Side-chain replacements in a minibinder against TusC

The target was the sulfurtransferase complex subunit TusC from Pseudomonadota.

Target sequence: MPAAEPPTRHLVVVRRAPYGASLARTAIETALAVAAFEQPVDILFMGDGVLQLLGQQDSQASGSRNMGRLLASLPLYDIEAVYVDGQAAAAYGVDLANSPVAATALTPAQVRELMDRCDKLLGF

Starting binder sequence: SEAADKILNALIGAMKDLGIPVPEDLESEIEEYAKEKGPDIDAINAIVVKHVRKQRDSISEGTMMKLLLKMFKIAKENGQ

Structure prediction before any mutation:
């Protein structure tokens, strides 16, 4: 058996706000499926997607409460790396301490580096 | 709870329809979780995935994907 190549690294990028759009839920479900097959997957929230990380009181106004519960389940799938565009989060006033999932804020350079390092980038 | 039982039965039904063996301890683990934390379908789905992954060598990728799609549909319908 030849030595295995490193596992394909997936990056799921969430760009959509929670307001009525099902594409963000599809993005997270895709990440869950990748993790269920034990493939490496990172998640990056950017653009309007940073609004997915709003705390419970803010998300009730947006109708995104079910997304918060789904995001809170990510650690149960052993999804290790959740990132957010720090500039976008700051611009929208997203308090990461209240986020339904722990997310690491990235600088613009770190966002570019993350996107460059992945083998498969899945944009939503 | 009655909500947790309905979700569990739907998930077990999906597994049986796909020919996936139902682990012996699945029902009790889900019941314990729901008793302690409430019937959170997204967490229950994660419990199901954890147990089914232990059978990964005996389950085709296509069958696993079909299960995941059924589970996500159940979650969408019951998480509102």
């Amino acid at each position: 058996m030849p030595a295995a190549e490193p596992p394909t690294r997936h990056l799921v990028v969430v760009r959509r706000a929670p307001y009525g759009a099902s594409l963000a839920r599809t993005a997270i479900e895709t990440a869950l499926a990748v993790a269920a097959f034990e493939q490496p997957v990172d998640i990056l929230f950017m653009g309007d997607g940073v609004l997915q990380l709003l705390g419970q009181q803010d998300s009730q106004a947006s109708g995104s409460r079910n997304m918060g519960r789904l995001l809170a389940s990510l650690p149960l799938y052993d999804i290790e790396a959740v990132y957010v565009d720090g500039q976008a989060a700051a611009a929208y006033g997203v308090d990461l301490a209240n986020s339904p999932v722990a997310a690491t804020a990235l600088t613009p350079a770190q966002v570019r580096e993350l996107m460059d390092r992945c083998d498969k980038l899945l944009g939503f | 709870s009655e909500a947790a039982d309905k979700i569990l039965n739907a998930l077990i039904g999906a597994m049986k329809d796909l020919g996936i063996p139902v682990p012996e301890d699945l029902e009790s683990e889900i019941e314990e979780y729901a008793k302690e934390k409430g019937p959170d379908i997204d967490a229950i789905n994660a419990i199901v995935v954890k147990h089914v992954r232990k059978q990964r060598d005996s389950i085709s990728e296509g069958t696993m994907m079909k299960l995941l799609l059924k589970m996500f549909k159940i979650a969408k319908e019951n998480g509102q």

All structures and outcomes described here were predicted by a model, and none was measured in an experiment.

The first step made the binder replacements D40E, D42F and N45D. The loop residue D40 had no stable partner. In helix 3, D42 formed a salt bridge with target R25 and lay against target R69 and L70, while N45 grazed target Y77. Predicted binding improved, and the variant became the parent sequence. In a shifted pose, F42 rested on target R69, A72, S73 and L76, and D45 paired with target R69 and hydrogen-bonded to target Y77. E40 remained free. Aromatic packing and the new charge pair may both have helped, but their effects were not separated.

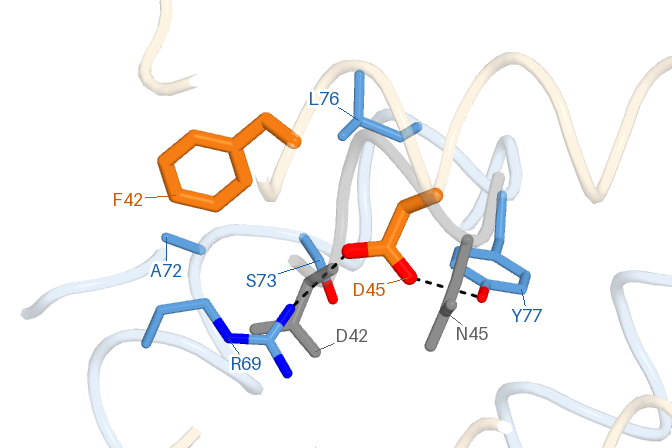
D42F and N45D near target R69, A72, S73, L76 and Y77, with the old binder overlaid on the new pose (old side chains gray, new orange, target blue). In every panel, a dashed line is a polar contact in that particular model; the description keeps to bonds found in a majority of the models.

The second step introduced A4L in helix 1, where alanine had no lasting contact with TusC. Predicted binding was reduced, so the parent sequence was kept. Leucine did not engage the target either, and although contacts shifted around binder residues 40 to 46, they offered no clear explanation.

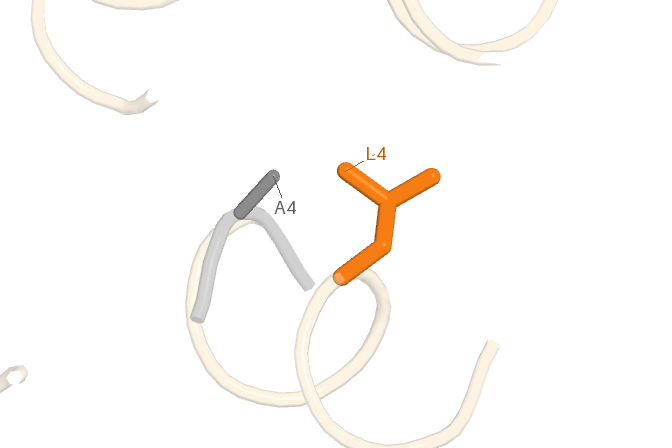
A4L, with no target residue near enough to draw.

Next came R56Q and E61D. R56 in helix 3 formed a salt bridge with target E38, and E61 in helix 4 leaned on target F37. The pair was predicted to weaken binding greatly and was discarded. The binder could no longer be placed reliably. Losing the charge at 56, shortening the side chain at 61, or both could have been responsible.

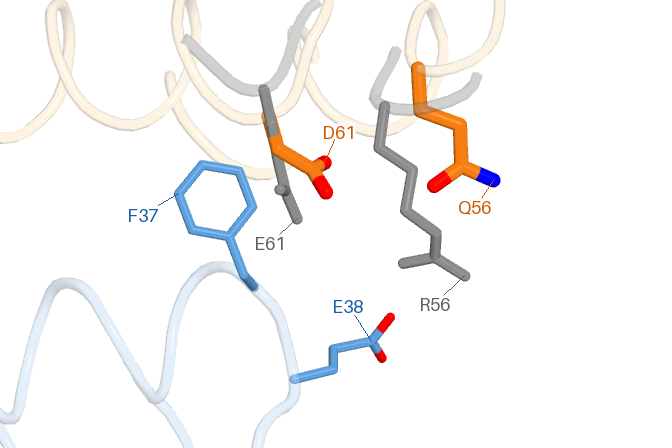
R56Q and E61D overlaid on the earlier pose, beside target F37 and E38.

The fourth step, R53E, changed a helix 3 arginine that hydrogen-bonded to the target backbone at A35, A36 and Y77, touched target E38 and paired with target D78. Predicted binding fell sharply, leaving no dependable pose, and arginine stayed. A carboxylate here was probably repelled by the two acidic neighbors, and it could not donate hydrogen bonds to backbone carbonyls.

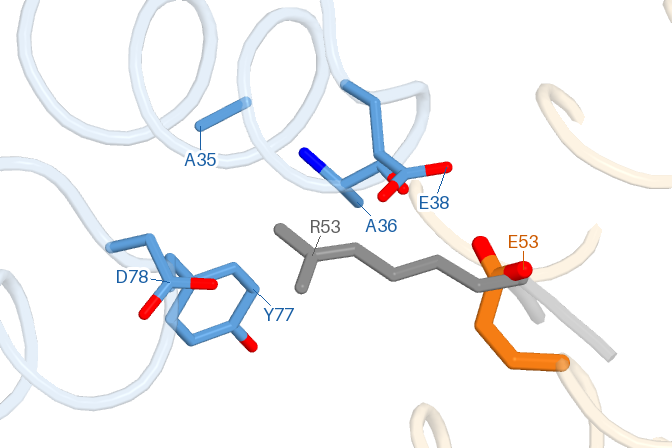
R53E overlaid on the earlier pose, among target A35, A36, E38, Y77 and D78.

F72D replaced a helix 4 ring that lay against target E29 and L32. It was predicted to weaken binding severely and was not retained. The new contacts were uncertain, but aspartate presumably removed nonpolar packing while bringing a negative charge close to target E29.

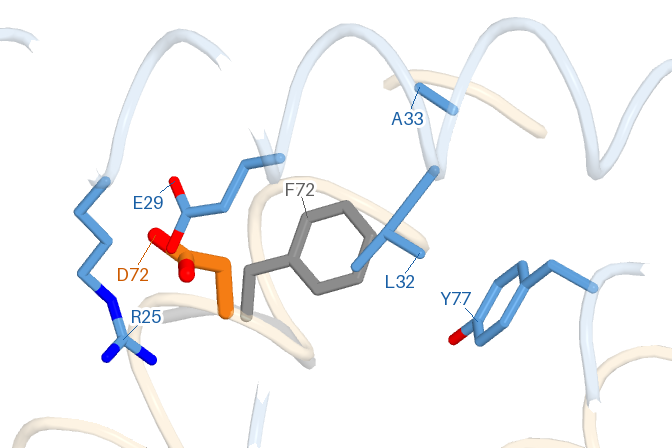
F72D overlaid on the earlier pose, with target R25, E29, L32, A33 and Y77.

One turn earlier in that helix, L68V shortened a leucine that contacted target A36 and F37. This replacement was predicted to strengthen binding and entered the parent sequence. Valine sat against target A33. Elsewhere, binder Y33 reached target L76 and binder E40 formed a salt bridge with target R69, while binder I41 and F42 gave up some contacts. The smaller hydrophobic group may have let the helices settle more favorably against TusC.

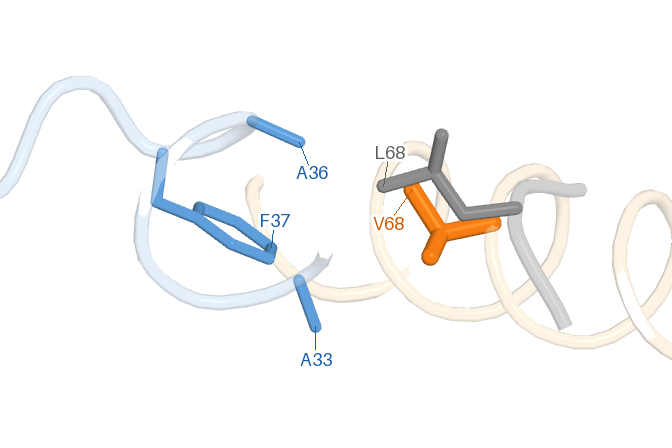
L68V beside target A33, A36 and F37.

The seventh step combined A43I and D45N in helix 3 with A75L in helix 4. In the parent sequence, these residues only brushed target L76, Y77 and R25, respectively. Predicted binding was greatly reduced, and all three were dropped. No reliable arrangement emerged. Crowding at the former alanines or loss of the charge at 45 might have contributed.

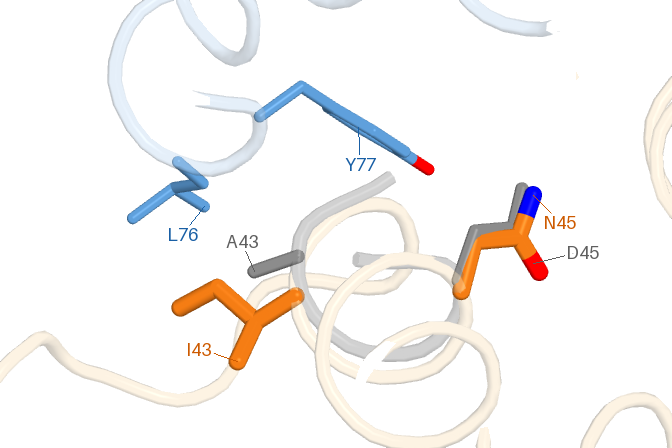
A43I and D45N near target L76 and Y77.

I41M, R53V and R56L were then made together in helix 3. I41 lightly touched target R69, R53 lay against target A36 and E38, and both arginines formed salt bridges with that glutamate. A large loss of predicted binding left the parent sequence in place. The pose was unresolved, but exchanging both partners of target E38 for nonpolar residues was a plausible cause.

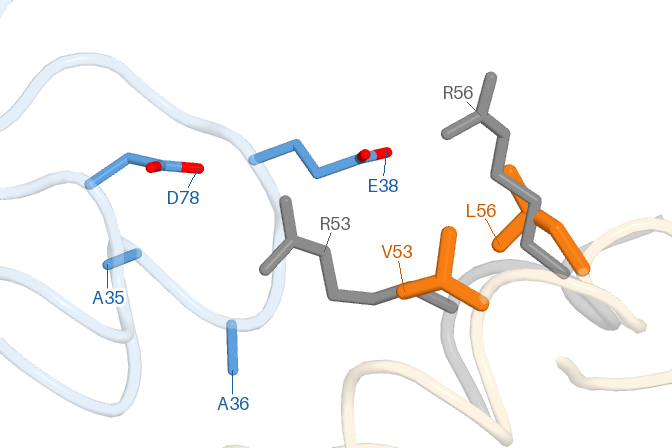
R53V and R56L overlaid on the earlier pose, with target A35, A36, E38 and D78.

The ninth step made Y33E, E40D and V68A. Y33 in helix 2 contacted target L76, E40 paired with target R69, and V68 met target A33. Together they were predicted to weaken binding markedly and were set aside. The model gave no trustworthy placement. Each new side chain was smaller, so lost packing or reach at any of these sites could have mattered.

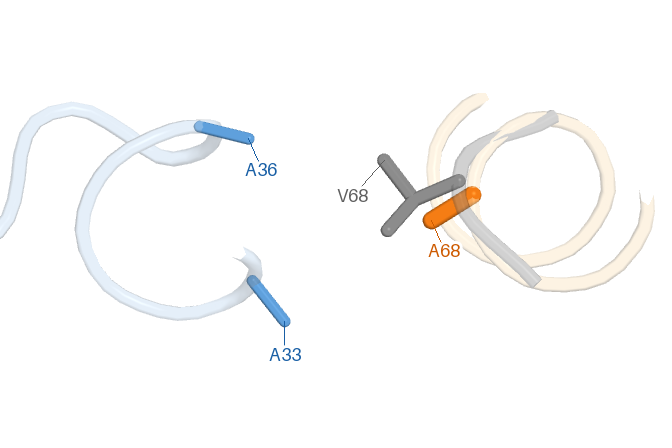
V68A overlaid on the earlier pose, beside target A33 and A36.

E27K reversed the charge of a helix 2 residue with no persistent target partner. Predicted binding dropped steeply, and glutamate was kept. The pose became uncertain, a result that direct contacts did not explain.

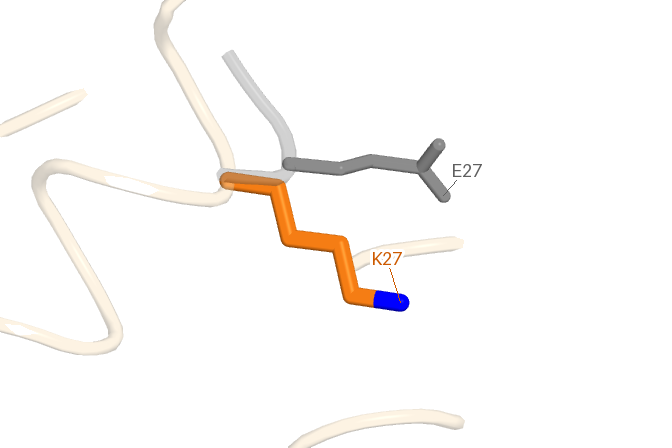
E27K, with no target residue close enough to show.

A43S added a hydroxyl to the alanine that skimmed target L76. Predicted binding was much reduced, and alanine remained. No pose was well supported. Since serine is more polar and less favorable in a helix, it may have suited neither the neighboring target leucine nor helix 3 itself.

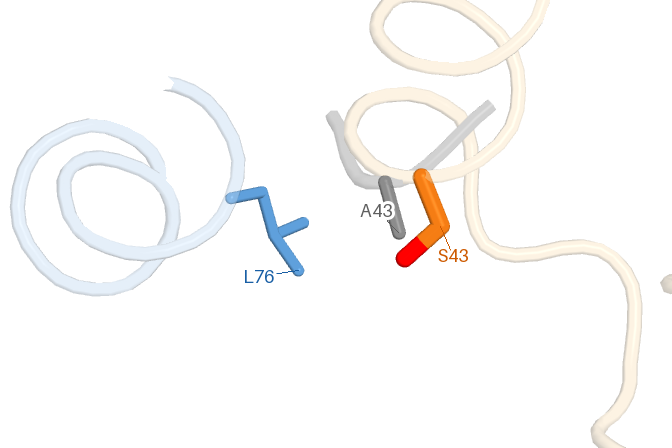
A43S next to target L76.

The twelfth step, R56K, exchanged the arginine paired with target E38 for another positive residue. It was predicted to weaken binding greatly and was rejected. The binder had no dependable placement. Charge alone thus seemed insufficient, perhaps because the site needed the longer reach and branched hydrogen-bonding group of arginine.

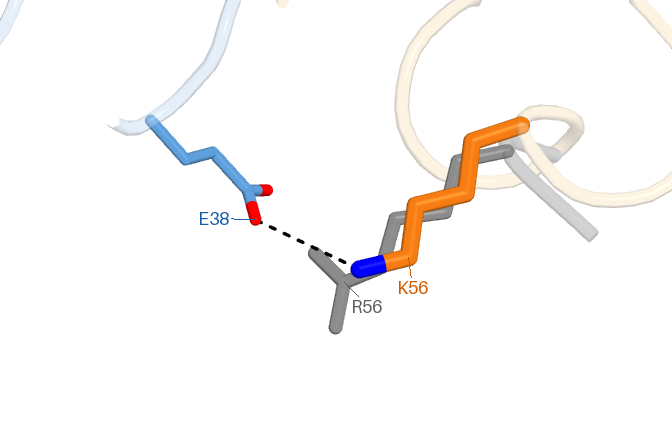
R56K next to target E38.

E40W, I41W and M71I followed. E40 formed a salt bridge with target R69, I41 grazed the same arginine, and M71 in helix 4 just reached target Y77. Predicted binding declined heavily, and none was adopted. With the pose in doubt, the lost salt bridge, the bulk of adjacent tryptophans and the branching at 71 all remained possible causes.

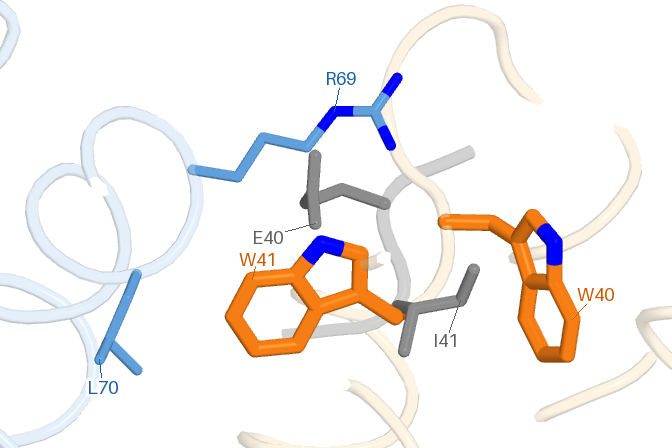
E40W and I41W near target R69 and L70.

The fourteenth step paired P21K with R53Q. P21 lay in a loop without stable target contact, while R53 touched target A36 and formed a salt bridge with target E38. Predicted binding improved, and both replacements joined the parent sequence. Q53 hydrogen-bonded to the target backbone at A35 and A36 and rested against target E38, whereas K21 found no partner. A neutral amide can donate these bonds without the repulsion expected of glutamate, which made Q53 the likelier contributor, although an effect of P21K could not be excluded.

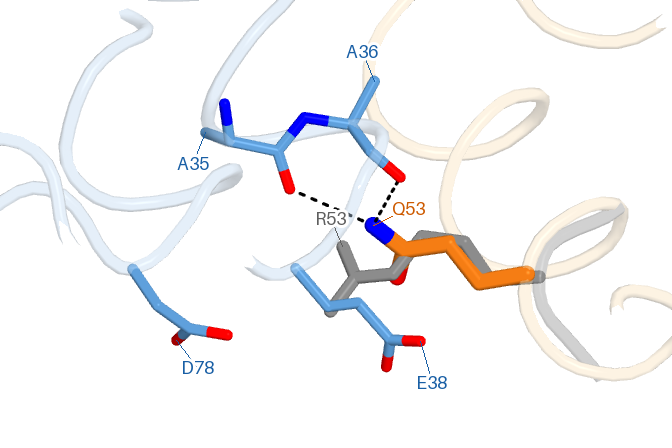
R53Q among target A35, A36, E38 and D78.

E40W was next combined with V49M. E40 still paired with target R69, and V49 in helix 3 nestled against target A36 and Y77. The combination was predicted to weaken binding severely and was discarded. New contacts could not be assigned. Methionine may have crowded the valine site, or tryptophan may have cost a useful salt bridge, but neither was tested alone.

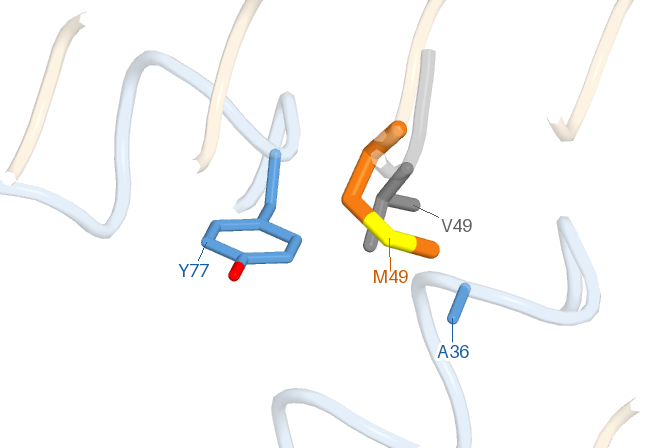
V49M overlaid on the earlier pose, beside target A36 and Y77.

The sixteenth step made E40T, F42N and Q80N. E40 paired with target R69, F42 covered target R69 and L70, and the terminal Q80 made a backbone hydrogen bond with target R25 and another hydrogen bond with target R69. Predicted binding was far weaker, so the parent sequence stood. No reliable pose was found. All three replacements altered partners of target R69, suggesting that this patch had been disrupted.

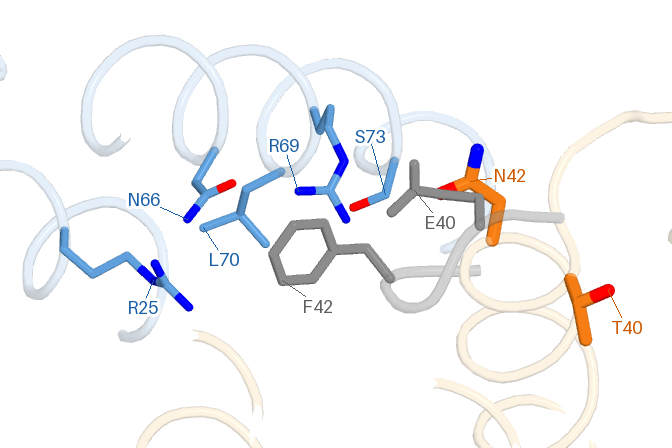
F42N and E40T overlaid on the earlier pose, with target R25, N66, R69, L70 and S73.

The best design therefore carried P21K, D40E, D42F, N45D, R53Q and L68V. Its predicted binding was greatly improved over the start, and its interface was modelled with confidence.

Final binder sequence: SEAADKILNALIGAMKDLGIKVPEDLESEIEEYAKEKGPEIFAIDAIVVKHVQKQRDSISEGTMMKLVLKMFKIAKENGQ

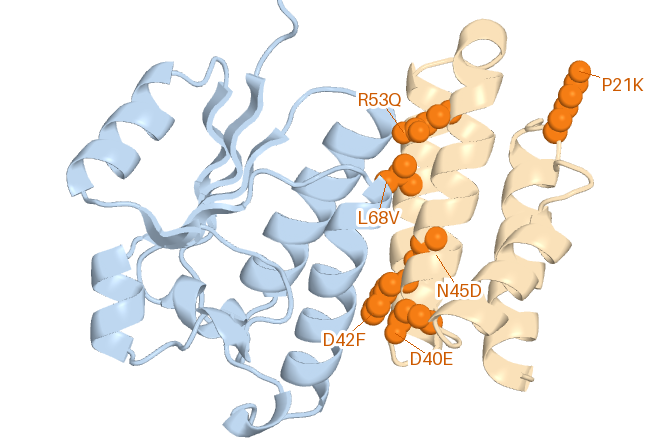
The final complex, with TusC pale blue, the binder pale orange and side chains that differ from the start as orange spheres.

Overall, the predictions favored a closely fitted nonpolar center. Compact binder residues A46, V49 and V68 met the target surface formed by A33, A36, L76 and Y77, while binder E61, M64 and M65 gathered around target F37. Aromatic rings extended the packing, with Y33 on target L76, F42 on target R69 and L70, and F72 on target E29 and L32.

Around this center, they favored arginine at 56 for target E38 and a hydrogen-bond donor such as glutamine at 53 for the target backbone. The best design also matched acidic E40 with target R69, basic K76 with target E29, and its terminal residues with target R25, N66 and R69. Single replacements argued against acids at 53 or 72, lysine at 56 and serine at 43, as well as leucine at 4 and lysine at 27 outside the interface. Bulky residues at 40, 41, 43 or 49 and alanine at 68 were disfavored only in combinations, so the case for avoiding them was less certain.